The binder covered a patch of a MoaD/ThiS family protein from Bellilinea where exposed leucines and prolines form a greasy surface, bordered by positively charged arginines.

Target sequence: MPKAVHRRKKEMAETIRVQISAPFEVPGQDTAGWVQLPAGSRVSDLLRLARPPLALRLLPVVVNGKTAGRRHVLQDGDRVVFLLPMSGG

Starting minibinder, 65 residues: QNLFKIAFEYYSDDEKEKLKYAFEYYKKHGHLDPELEEFLKDIFSEDDEEEVASDLEELYKYLNA

At the start, the binder's first helix lay across target L54, A55, L58, P60 and P85. Its third helix and the following loop reached target R48 and R71, and its fourth helix met target L54 and R57. All structures and binding changes described here were computed from modelled interfaces, not measured. Each round altered the best design so far, called the template. Residues belong to the binder unless marked as the target's.

## Round 1: F44N+S45V

F44N+S45V gave a large predicted loss. F44, in helix 3, had rested against target L54, while S45, in the next loop, touched target S44 and L47 and hydrogen bonded through its backbone to target R48. The variant could not be placed reliably. Losing a hydrophobic ring or crowding the loop with valine could each explain that.

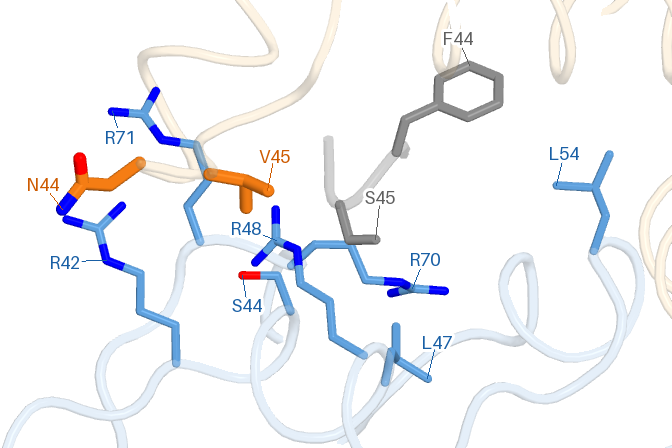
F44N+S45V laid onto the earlier pose near target L47, R48 and L54, with old side chains gray, new ones orange and target residues blue. Each close-up shows one of several predicted models, with close polar atoms joined by dashes; the text follows the consensus of the predictions, so the two can differ.

## Round 2: I43E

I43E left predicted affinity about the same and was not kept. Both side chains only grazed target L58 and R70 from helix 3. Elsewhere, D42 gained salt bridges to target R42 and R48 while Y11 and S45 lost hydrogen bonds, possibly an even trade.

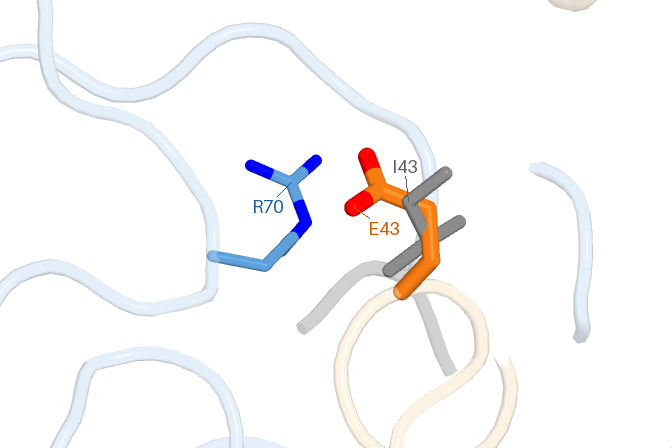
I43E beside target R70, with the old binder laid onto the new pose.

## Round 3: F4I

F4I was predicted to strengthen binding and entered the template. Isoleucine in helix 1 met the same target residues as phenylalanine had: L54, A55 and L58. The smaller hydrophobic side chain may have let the helix settle better, since neighboring L3 picked up target L59 and P85, although some contacts elsewhere were lost.

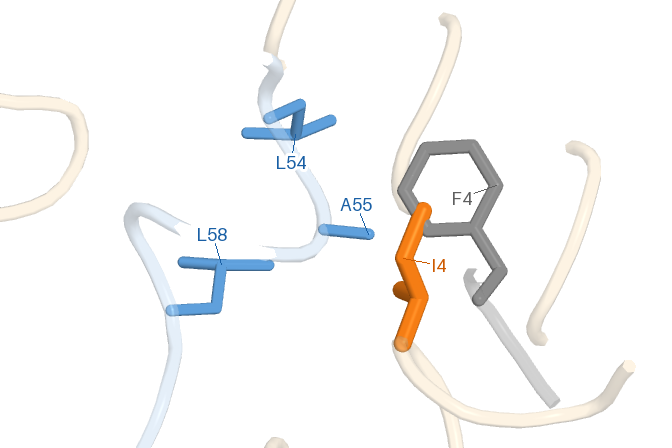
F4I against target L54, A55 and L58.

## Round 4: L36G

L36G was expected to hurt, so leucine stayed. Neither residue made lasting contact with the target, but nearby D42 and F44 lost their packing against target R71 and L58, respectively. Glycine favors helices poorly and may have loosened helix 3.

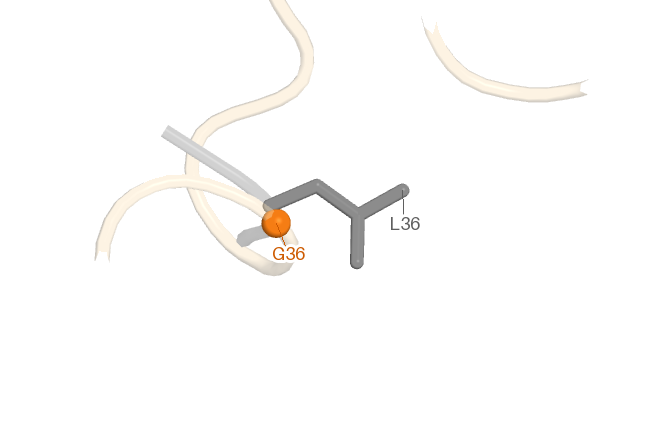
L36G with the old binder laid onto the new pose and no target residue close enough to draw.

## Round 5: A7T+E58Q

A7T+E58Q made no appreciable difference to predicted binding and was set aside. Threonine in helix 1 kept alanine's contact with target L58 and added target L59. In helix 4, glutamine lay against target L54 as glutamate had, suggesting that this contact did not need a charge.

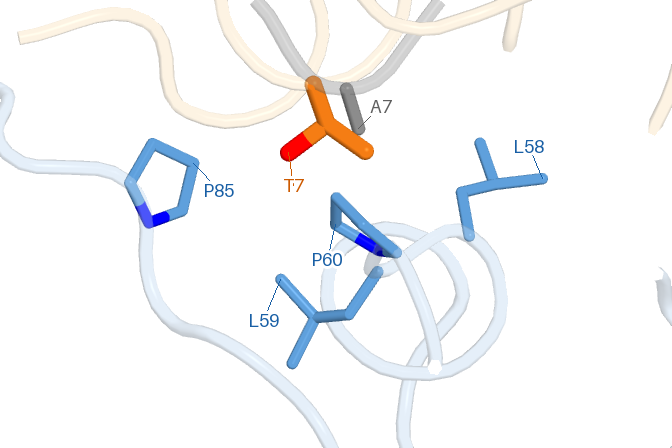
A7T near target L58, L59, P60 and P85.

## Round 6: E46L+L59F

With E46L+L59F, predicted affinity held level and the template stood. Loop residue E46 had skimmed target R48 and R51, whereas leucine leaned on target R57. In helix 4, F59 turned a glancing contact with target L58 into a firmer one. Losses elsewhere, including the salt bridge from D42 to target R48, may have offset the added packing.

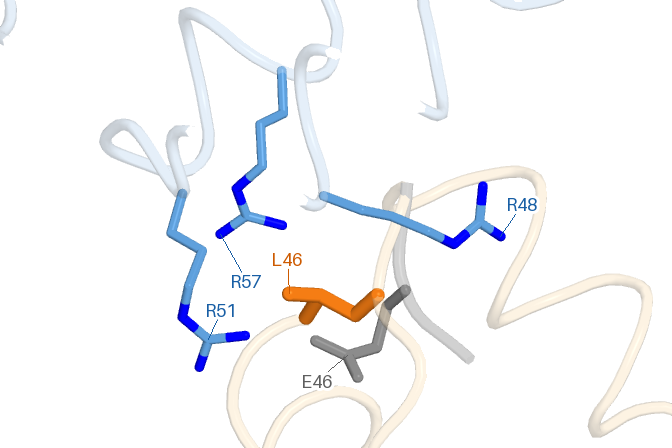
E46L among target R48, R51 and R57.

## Round 7: S45G+D55N

S45G+D55N brought a predicted gain, and both substitutions were carried forward. Serine's packing against target S44 and L47 gave way to hydrogen bonds from the glycine backbone to target R57 and the backbone of target R48. In helix 4, N55 still touched target L54 but lacked aspartate's salt bridge to target R57. Glycine plausibly let the loop approach more closely, though neither substitution was tested alone.

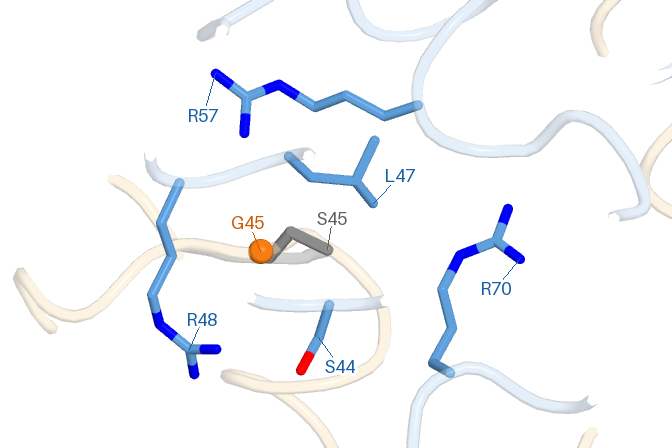
S45G near target S44, L47, R48 and R57.

## Round 8: G45D+E58L

G45D+E58L was predicted to weaken binding sharply and was discarded. G45 had hydrogen bonded to target R48 and R57, and E58 had touched target L54, but the variant had no dependable bound arrangement. Aspartate might seem suited to those arginines, yet there may have been no room for it. The part played by E58L could not be separated.

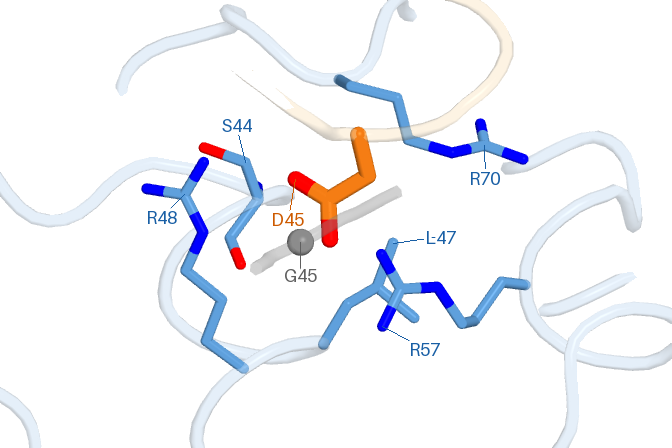
G45D near target L47, R48 and R57.

## Round 9: Y10L+E38W

Predicted affinity was lower with Y10L+E38W, and the pair was dropped. Leucine in helix 1 retained tyrosine's contact with target P60, and tryptophan in helix 3 lay against target R71, which glutamate had only brushed. These contacts do not explain the loss, though removing a ring beside proline or a negative charge near arginine could have contributed.

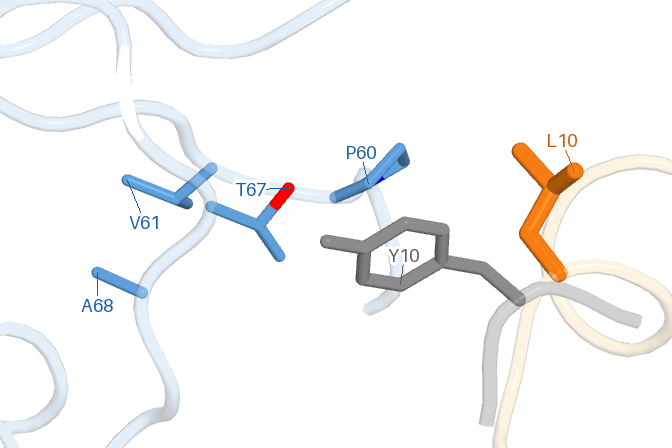
Y10L near target P60, V61, T67 and A68.

## Round 10: Y60F

Y60F was expected to help and joined the template. This helix 4 position had no persistent contact with the target before or after losing its hydroxyl group, so the interface offers no direct explanation.

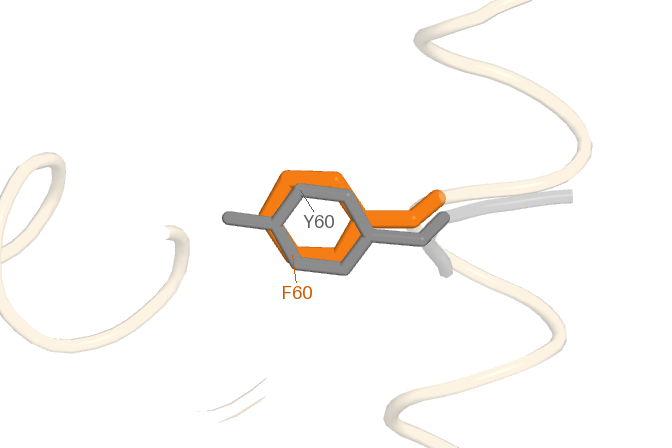
Y60F, with no target residue near enough to show.

## Round 11: D42W

D42W produced a predicted loss and was rejected. From helix 3, aspartate had formed salt bridges with target R42 and R48 and touched target R71. Tryptophan spread over target R42, S44 and R71 but could not pair with their charges. This arginine-rich edge appeared to favor negative charge over bulk.

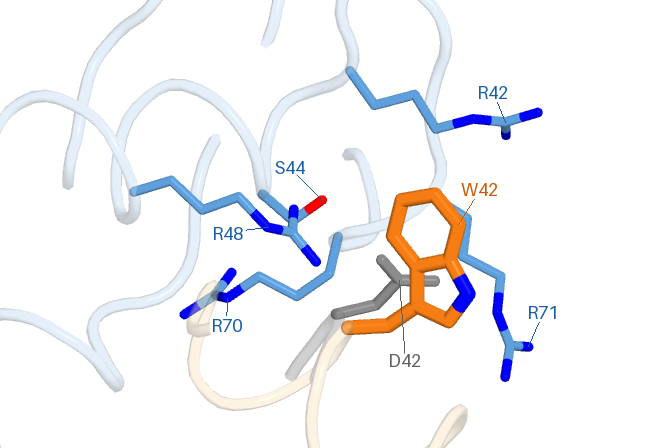
D42W among target R42, S44, R48 and R71.

## Round 12: I4M+K41E

Predicted affinity was far lower with I4M+K41E, so neither was kept. Methionine held on to target L54 and A55 but lost target L58. In helix 3, K41 had made a backbone hydrogen bond to target R48, which glutamate scarcely reached despite its complementary charge. Either lost contact could have mattered.

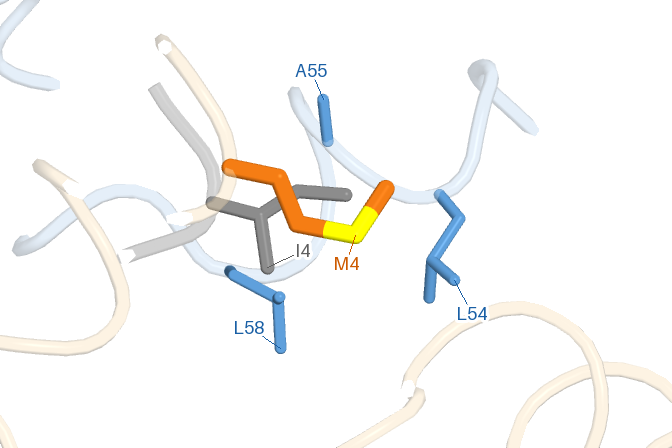
I4M beside target L54, A55 and L58.

## Round 13: F44I

F44I was expected to hurt badly, and phenylalanine remained. F44 had covered target L54 and L58 while its backbone hydrogen bonded to target R57. With isoleucine, no convincing complex emerged. Hydrophobicity alone was apparently insufficient here, and the ring's reach and flat shape probably mattered.

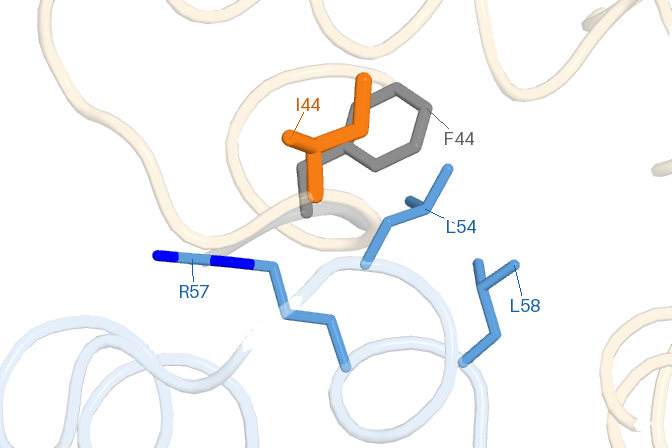
F44I laid onto the earlier pose beside target L54, R57 and L58.

## Round 14: G45E

G45E caused a steep predicted loss and was not adopted. Glycine's backbone had bonded to target R48 and R57, whereas the glutamate variant's position on the target was uncertain. This single substitution supported the idea that the loop needed close approach more than an attractive charge.

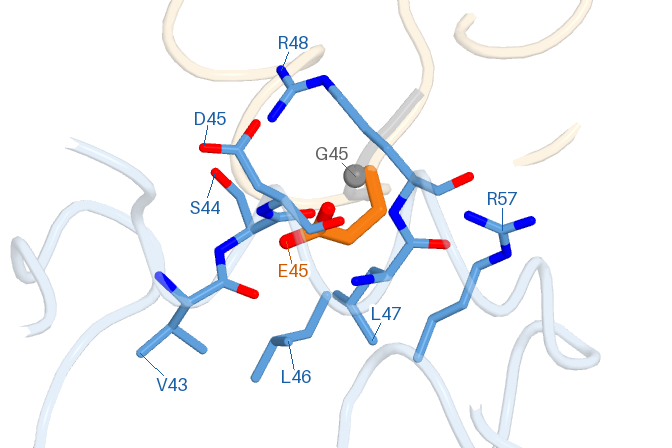
G45E laid onto the earlier pose near target S44, L47, R48 and R57.

## Round 15: K41R+F44V

K41R+F44V was predicted to weaken binding greatly, leaving the template unchanged. K41 had hydrogen bonded to target R48, and F44 had engaged target L54, R57 and L58, but the variant found no reliable placement. Given round 13, loss of the ring was the likelier cause, although K41R may have contributed.

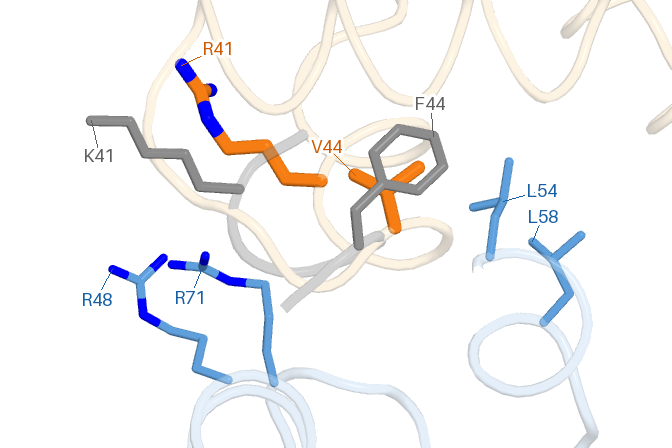
K41R+F44V near target R48, L54, L58 and R71.

## Round 16: Y10V

Y10V lowered predicted affinity, so tyrosine stayed. Both residues touched target P60. Aromatic rings stack well against proline, and valine, like leucine in round 9, may have offered a poorer version of the same contact.

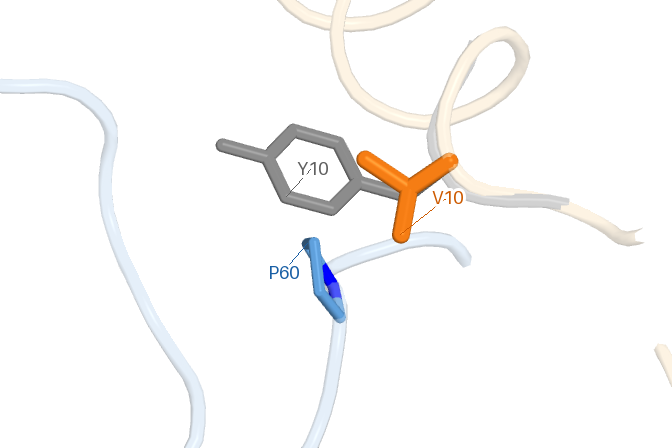
Y10V against target P60.

## Round 17: A7L+I43E

Predicted affinity was higher with A7L+I43E, which became the template. Alanine had touched only target L58, while leucine also reached target L59 and P85. Position 43 remained at the fringe of target L47, R57 and R70. Since I43E alone had been neutral, fuller hydrophobic packing by L7 is the likelier explanation, though that test used an earlier template.

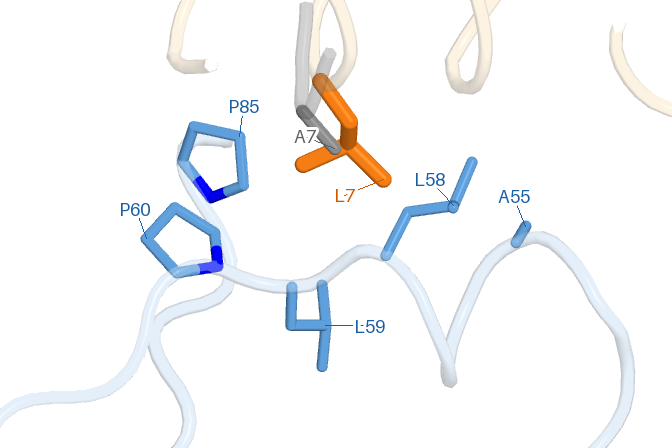
A7L near target A55, L58, L59 and P85.

## Round 18: L19F+E37L

L19F+E37L yielded a predicted gain, and both were retained. Neither position 19 in helix 2 nor position 37 in helix 3 consistently touched the target, before or after. Elsewhere, I6 regained target P85 and E43 settled against target R70. An indirect adjustment of the fold is possible, but it cannot be assigned to either substitution.

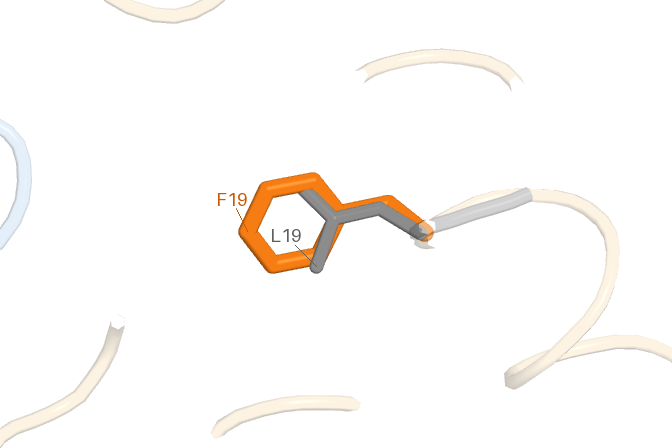
L19F, with no target residue within drawing distance.

## Round 19: I4S+A65Q

I4S+A65Q was expected to hurt severely and was left out. Isoleucine had sat against target L54, A55 and L58, and serine held none of them. L7, Y10 and Y11 also lost contacts. Position 65, at the chain's end, had no stable contact in either form, so the small polar residue at position 4 is the more plausible cause, though it was not isolated.

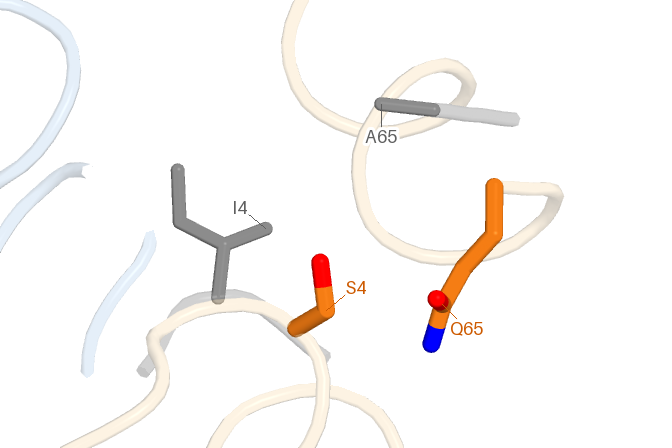
I4S+A65Q with the old binder laid onto the new pose and no target residue close enough to draw.

## What this target wants

The best design came from round 18 and carried F4I+A7L+L19F+E37L+I43E+S45G+D55N+Y60F. Its predicted binding was far better than the starting design's, and its interface was modelled with confidence.

Final sequence: QNLIKILFEYYSDDEKEKFKYAFEYYKKHGHLDPELLEFLKDEFGEDDEEEVASNLEELFKYLNA

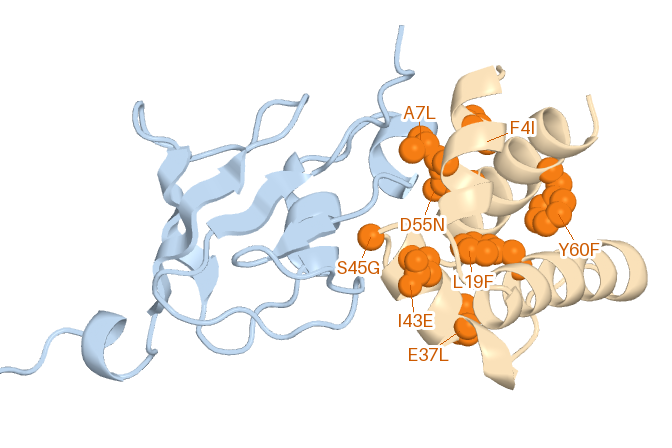
The final complex, with the target pale blue, the binder pale orange and side chains that differ from the start as orange spheres.

On the greasy patch, the predictions favored hydrophobic side chains of particular shapes: isoleucine at position 4 against target L54, A55 and L58, leucine at 7 reaching target L59 and P85, tyrosine at 10 on target P60, and phenylalanine at 44 on target L54. Along the arginine border, they favored aspartate at 42 for salt bridges and glycine at 45, whose backbone bonded to target R57. Positions outside the interface also counted, with phenylalanine preferred to tyrosine at 60.

The predictions argued against replacing the rings at 10 and 44 with smaller aliphatic groups, putting glycine at 36 in helix 3, trading the charge at 42 for bulk and, probably, making position 4 polar. Nor was negative charge a general answer to the target's arginines: it suited position 42 and was tolerated at 43, but every variant with an acid at 41 or 45 had far lower predicted affinity.